# A nanobody against a MarR family regulator, mutation by mutation

The nanobody covers a patch of a bacterial MarR family transcriptional regulator where helices lie beside strands and their connecting loop. This surface offers hydrophobic side chains, lysines and exposed backbone groups. All structures and changes in binding described here are predictions of a computational model, and none has been observed in an experiment.

Target sequence: MKNAKQSRCVIGIKGQTPDPDYPVDIWFDSLKSVANVLSKENQELLKVIAEQQPQSVTELAALTGRAVSNVSRTLKTLGKYSLVEMQSTKTMLRPTVIHQEFLVVVNNDK

Starting nanobody: AVQLQASGGGFVQPGGSLRLSCAASGFTLDDYLVGWFRQAPGKEREFVSYILDVVRVIYYEDSVKGRFTISRDNSKNTVYLQMNSLRAEDTATYYCAAQDDLFSLRDEDNYDYWGQGTQVTVSS

Modelled complex:
Amino acid sequence: MKNAKQSRCVIGIKGQTPDPDYPVDIWFDSLKSVANVLSKENQELLKVIAEQQPQSVTELAALTGRAVSNVSRTLKTLGKYSLVEMQSTKTMLRPTVIHQEFLVVVNNDK
Amino acid sequence: AVQLQASGGGFVQPGGSLRLSCAASGFTLDDYLVGWFRQAPGKEREFVSYILDVVRVIYYEDSVKGRFTISRDNSKNTVYLQMNSLRAEDTATYYCAAQDDLFSLRDEDNYDYWGQGTQVTVSS
């Protein structure tokens, strides 16, 4: 059963003609940048966020065994592409996942 | 050298407005969390507001919420604090600071870069 609160993210490549059947949610500069941002490591981070629902960046770092600076940098990158959102508390940021399914549309037409 | 510089302070009457600027040199603020702090004479430095623009997060301390607005202009590598409806208790030296880690957002000890402050005086 599909999760009604998380939709599939349609990714397009800047400079290519959009496919009207697949309206683009997020534009990337290149297919290489998609591969870098949605690397295996970053997909694993997104999965931990979705499944374990950490309450802070510090907790996420602990759950993944990664340094806080490394996780912070990754979360900023993912946030830049709207793949992660952050909720403020009085003292901390809580990451949440927007999408867990991705469709990359490549159109070599132009 | 890496520096932050707060500016735009001055004398203003109660109810007035000032716009503070926090300009960075030697690095870009693109991915930094930028915070404003203030220190009144005889008091400890207190947190005011922060912005982390890349994930679109803004936070205000209760005492300034609704009166102050933090914003960012990436083209000028500058963060602003628009201060409206100023009160005598807002009189302080205002400091901006930046950090790139996201684990303690209001704790001044976690901010890596600080500049000289700018004086705001609110008096009739």

At the start, the binder's CDR1 loop forms a salt bridge from D31 to target K80. CDR2 lies along target M86 and S88, while CDR3 reaches from the target helix bearing S72 and K76 to the target loop around K90.

## CDR3 and the helical face

Q: How does the mutation L102H compare with the starting design?

A: It is far less likely to bind, by the model. Binder L102 in CDR3 nestles among target V57, S72, K76 and L93, and its backbone hydrogen-bonds to S72. With histidine there, the model cannot place the nanobody reliably. A polar ring is probably a poor substitute for leucine in this largely nonpolar recess. The start remains the running best.

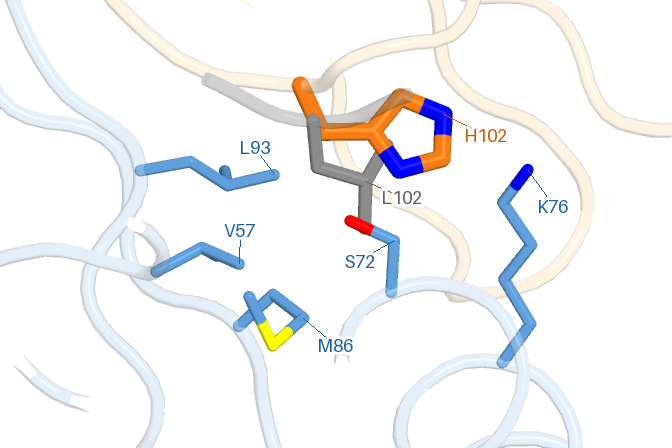
L102H, with the old side chain in gray, the new one in orange, and target V57, S72, K76, M86 and L93 in blue. Throughout, dashed lines are the polar contacts of just the one model drawn; the discussion ignores those that don't recur across predictions.

Q: What happens with D31Y/D101L/L102Y?

A: The calculation disfavors this design, and it is set aside. In the start, binder D31 pairs with target K80, binder D101 rests on target S69, and binder L102 fills its recess. The variant has no dependable pose from which to read new contacts. Lost negative charge or a bulky ring at 102 could be responsible, but their effects cannot be separated.

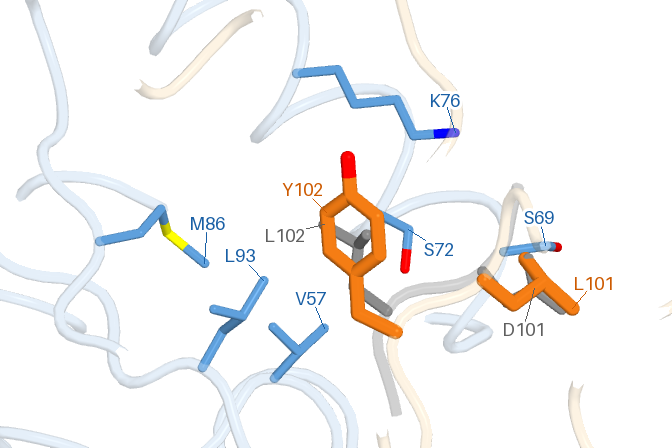
L102Y and D101L beside target V57, S69, S72, K76, M86 and L93.

## Around target K76 and M86

Q: What does V55L do in CDR2?

A: It makes the nanobody more likely to bind, by the model, and this design becomes the running best. Binder V55 touches target M86, whereas L55 reaches both M86 and K76. The longer hydrophobic side chain plausibly spans the gap between the target's strand and helix, where the carbon stem of lysine offers a packing surface. Elsewhere, a backbone hydrogen bond appears between binder L105 and target T91.

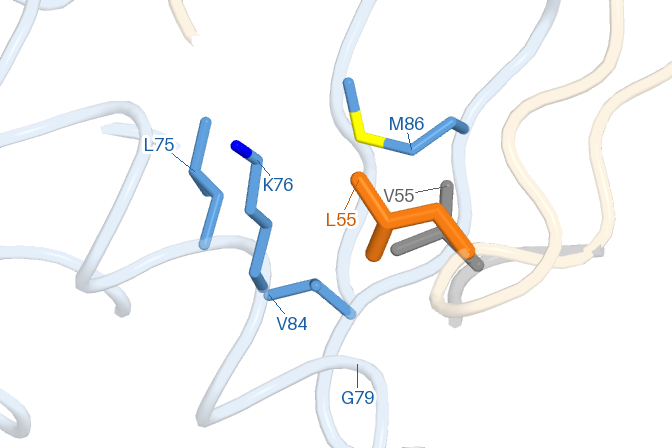
V55L with target L75, K76, G79, V84 and M86.

Q: With L55 in place, how does D31Y/L55N/D101E fare?

A: It is disfavored by the calculation, so the running best stands. Binder Y31 keeps the backbone hydrogen bond to target K76 but loses the packing there and the salt bridge to K80. Binder N55 still touches target M86 and hydrogen-bonds to the backbone of L75, but leaves K76. Binder E101 rests on target S69 as before, while binder V54 parts from target K80. The thinner contact with these lysines may explain the decline, though no single mutation can be blamed.

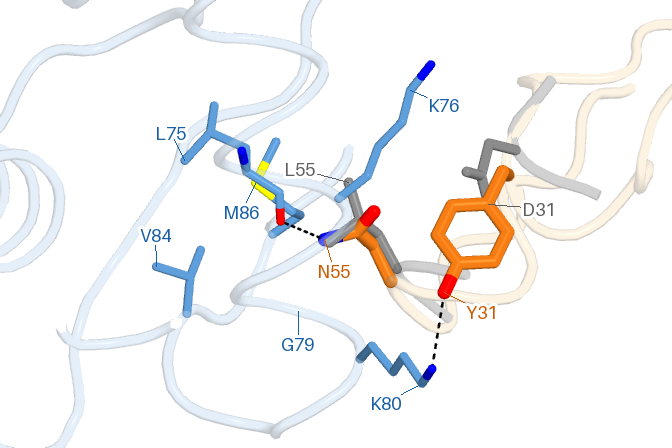
L55N and D31Y near target L75, K76, G79, K80, V84 and M86.

Q: And D31Y/L55K/D101H, at the same positions?

A: By the model, this design is far less likely to bind, and it is dropped. The running best uses these positions to contact target S69, K76, K80 and M86, but the variant yields no trustworthy complex. Removing two acids and adding a lysine near the target's own lysines may create charge repulsion.

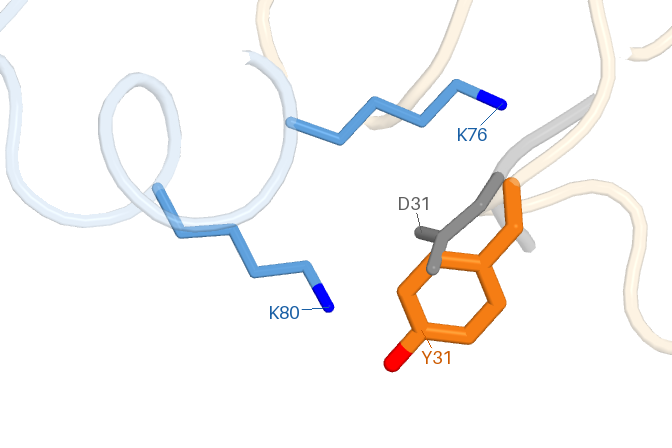
D31Y, laid onto the earlier design's pose, with target K76 and K80.

Q: What is the effect of D31E alone?

A: The calculation rates it about level with the running best, and D31 stays. Binder E31 preserves the salt bridge to target K80 and the backbone hydrogen bond to K76, giving up only the packing against K76. Either acid apparently serves here.

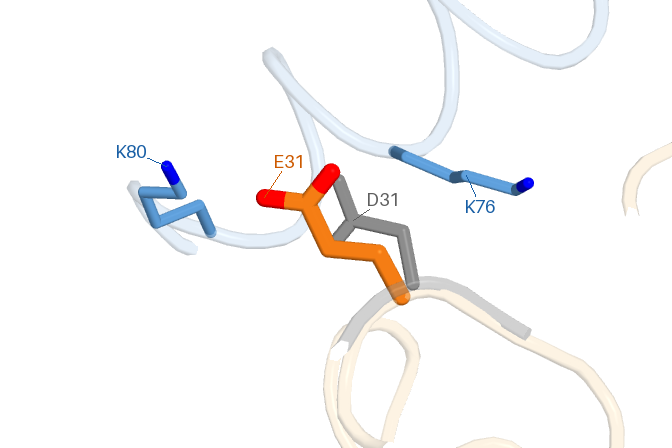
D31E alongside target K76 and K80.

## The edges of the patch

Q: How does D101L behave on its own?

A: It is about as likely to bind, by the model, and is not carried forward. Leucine lies against target S69 just as aspartate does, so this CDR3 position seems not to need a charge. That points toward D31Y or L102Y as the source of the decline in D31Y/D101L/L102Y, although that design lacks L55.

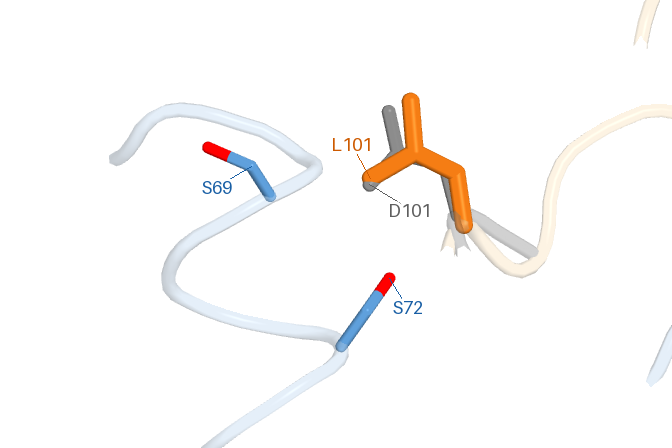
D101L next to target S69 and S72.

Q: What follows from R56Y in CDR2?

A: The design is disfavored by the calculation, and R56 is retained. Binder R56 hydrogen-bonds to the backbone of target G79, which tyrosine only grazes. Binder V57 also loses its contact with target M86. Arginine's long, flexible donor side chain probably reaches that backbone in a way the stiffer ring cannot.

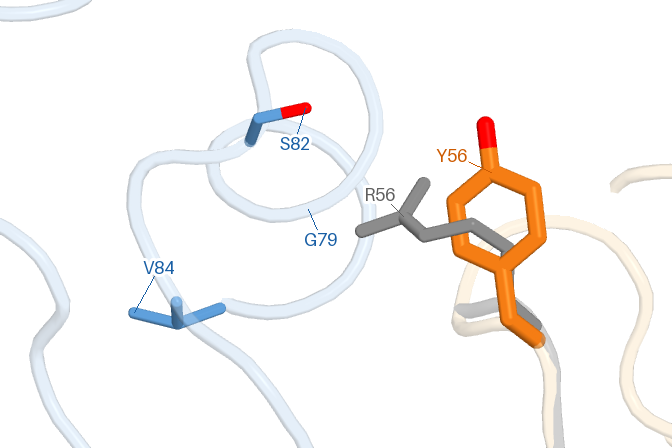
R56Y with target G79, S82 and V84.

Q: Where does Y50F stand against the running best?

A: The calculation has no real preference, so Y50 remains. Binder Y50 leans on target S88 and hydrogen-bonds to the backbone of T89. Phenylalanine lacks the hydroxyl and loses that bond, but it keeps target S88 and adds L93. The extra nonpolar contact may offset the loss.

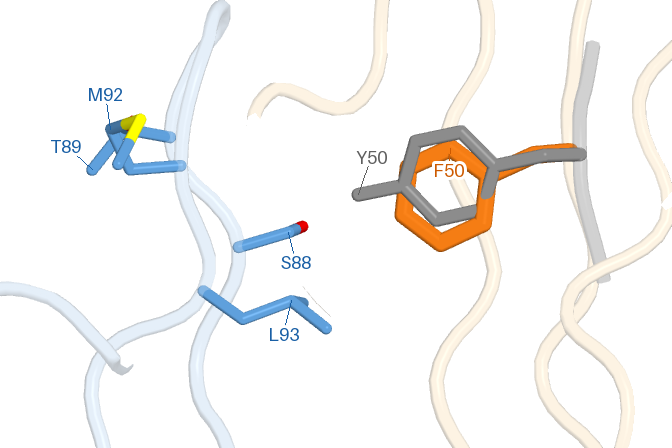
Y50F beside target S88, T89, M92 and L93.

Q: What does D101S change?

A: The likelihood of binding stays much the same, by the model, and D101 is kept. Serine gives up the contact with target S69 and merely brushes V68, S72 and K76. The backbone hydrogen bond between binder L105 and target T91 also disappears. Neither interaction seems decisive.

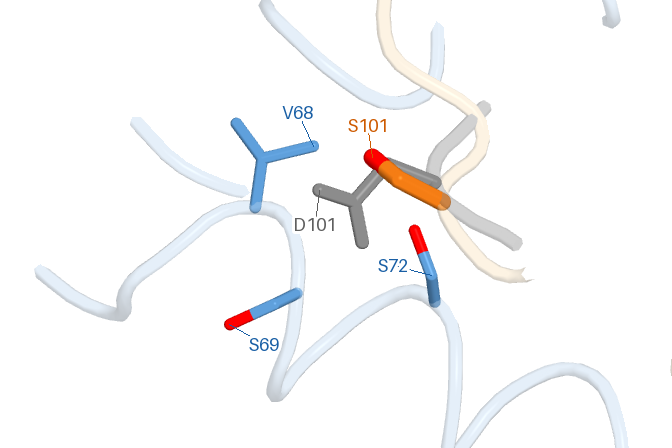
D101S near target V68, S69 and S72.

Q: How does the CDR2 combination L55D/R56K/I58Y fare?

A: The model finds it less likely to bind, and the running best is unchanged. Where binder L55 meets target K76 and M86, aspartate makes no lasting contact. Binder K56 loses arginine's bond to target G79 and only skims G79, S82 and M86. Binder Y58 turns a glancing contact with target S88 into a backbone hydrogen bond, but binder V54 comes away from target K76 and K80. Together, the losses appear to outweigh the new bond.

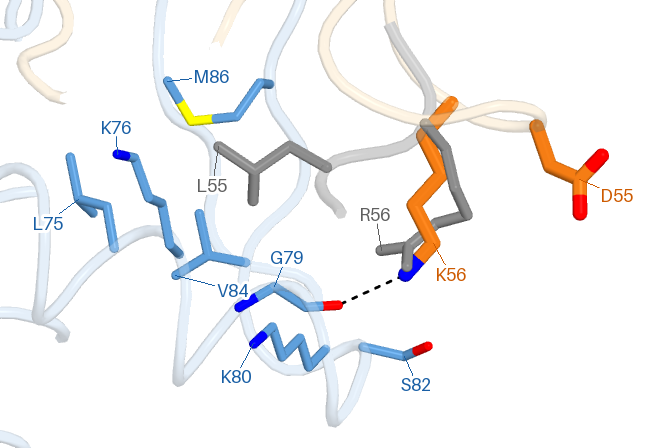
R56K and L55D with target L75, K76, G79, K80, S82, V84 and M86.

## CDR3, from the helices to the K90 loop

Q: What is the result of L55Q/R56H/L102N?

A: The calculation strongly disfavors it, and it goes no further. Amides replace the binder leucines that cover target V57, K76, M86 and L93, and histidine replaces the arginine bonded to target G79. No convincing arrangement of the complex emerges. Lost hydrophobic packing is a reasonable explanation, though R56H may contribute too.

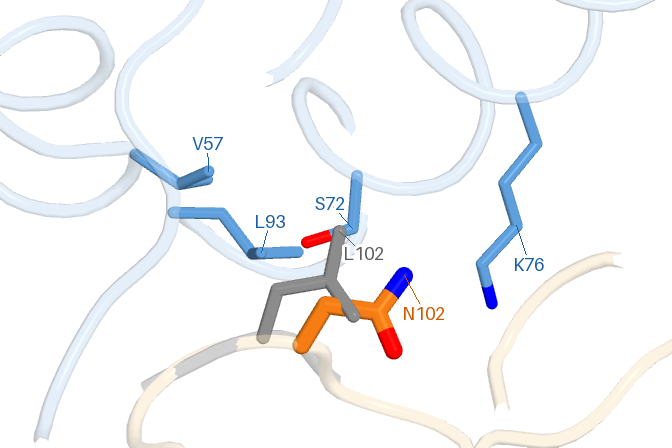
L102N, placed on the earlier design's pose, among target V57, S72, K76 and L93.

Q: What comes of S104Y/L105P/R106G in CDR3?

A: This design is favored by the calculation and becomes the running best. Binder S104 scarcely reaches target T91, whereas Y104 lies against both T91 and S56. Binder P105 keeps target L93 but loses leucine's contacts with T91 and M92, including the backbone bond. Binder G106 trades arginine's packing on target K90 and T91 for a backbone-to-backbone hydrogen bond with K90, which binder framework residue F47 now also touches.

Proline restricts the backbone and glycine permits unusual turns, so together they may reshape CDR3 to suit the target loop. This design alone cannot assign the credit.

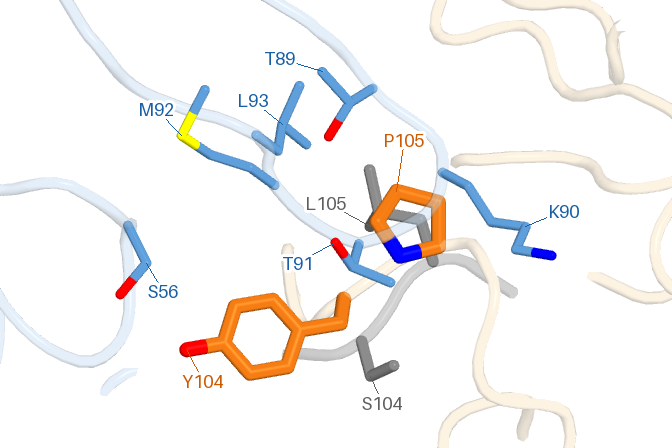
L105P and S104Y with target S56, T89, K90, T91, M92 and L93.

Q: What happens when Y104S then restores the serine?

A: The nanobody is more likely to bind, by the model, and this design takes over as the running best. Binder S104 lets go of target S56 but stays against T91 and hydrogen-bonds to its backbone. Elsewhere, binder Y50 loses contact with target S88. A small hydroxyl side chain seems to suit the altered loop better than a large ring. The previous gain can now be traced to L105P/R106G, though not to either mutation individually.

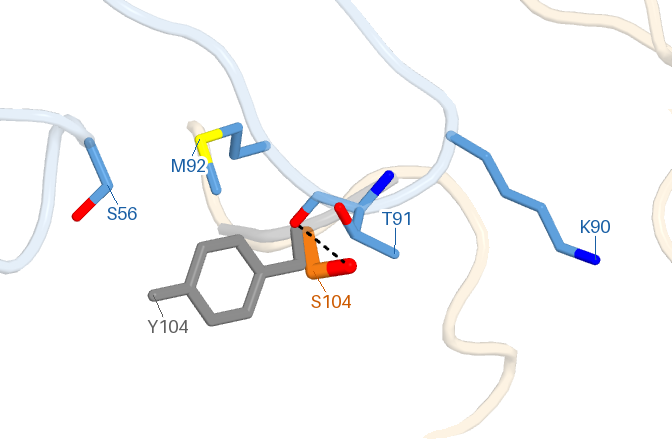
Y104S beside target S56, K90, T91 and M92.

Q: How does L102Q/F103M/G106E compare?

A: It is heavily disfavored by the calculation and is not kept. Binder Q102 leaves leucine's recess for target V68, while binder residue 103 moves from target V68 to T58. Binder E106 retains the backbone bond to target K90 and adds packing on K90 and T91.

The changes spread further. Binder D31 abandons target K76 and K80 for a salt bridge with R73, and binder L55 picks up target S72 and L75. This suggests that the nanobody slips along the helix, perhaps because L102 no longer anchors it, although that mutation is not isolated here.

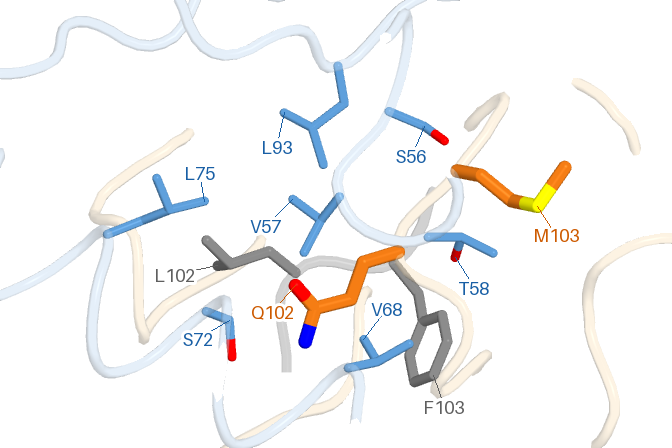
L102Q and F103M among target S56, V57, T58, V68, S72, L75 and L93.

Q: What does L52W/D101Q/S104W do?

A: It leaves the nanobody far less likely to bind, by the model, and the running best holds. Beforehand, binder L52 lightly touches target L93, binder D101 rests on target S69, and binder S104 bonds to target T91. The variant cannot be positioned with any certainty. Since position 101 tolerates other substitutions, crowding by one or both tryptophans is a plausible cause, but there are no new contacts to confirm it.

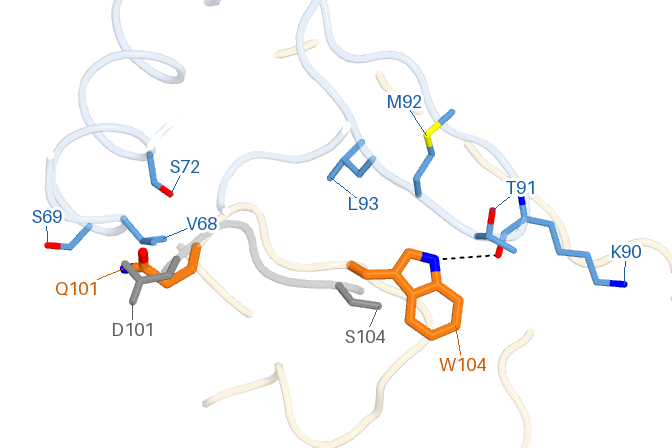
S104W and D101Q with target V68, S69, S72, K90, T91, M92 and L93.

## The whole interface

The best design overall carries V55L/L105P/R106G. By the model, it is far more likely to bind than the start, and its interface is predicted with moderate confidence.

Final nanobody: AVQLQASGGGFVQPGGSLRLSCAASGFTLDDYLVGWFRQAPGKEREFVSYILDVLRVIYYEDSVKGRFTISRDNSKNTVYLQMNSLRAEDTATYYCAAQDDLFSPGDEDNYDYWGQGTQVTVSS

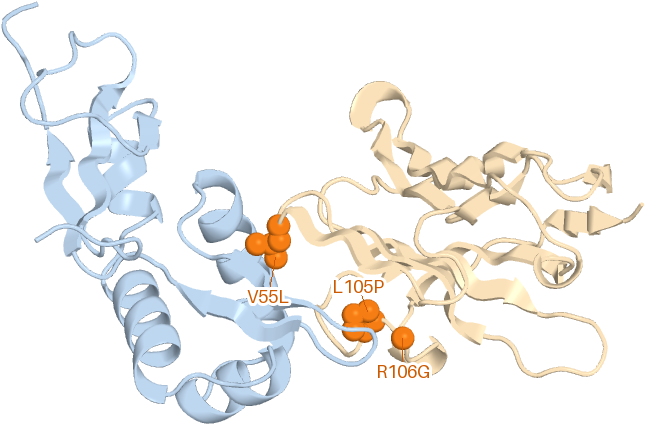
The final complex, with the target in pale blue, the binder in pale orange, and the side chains that differ from the start as orange spheres.

The predictions favor a hydrophobic center, with binder L102 between target V57, S72, K76 and L93, and binder L55 spanning target K76 and M86. Around it, they favor an acid at binder position 31 for target K80 and arginine at 56 for the backbone of target G79. Binder D100 and E61 also form salt bridges, with target K76 and K90 respectively, though neither is tested by mutation.

Along the target's K90 to L93 stretch, the calculation prefers the binder's compact S104, P105 and G106, which combine close packing with hydrogen bonds to the target backbone. Binder position 101 accepts aspartate, leucine or serine, and position 50 accepts tyrosine or phenylalanine.

The predictions argue against histidine at binder position 102 and tyrosine at 56. On the evidence of combined mutations, they also discourage other polar or aromatic residues at 102, polar or charged residues at 55, loss of the acid at 31, and tryptophans at 52 and 104.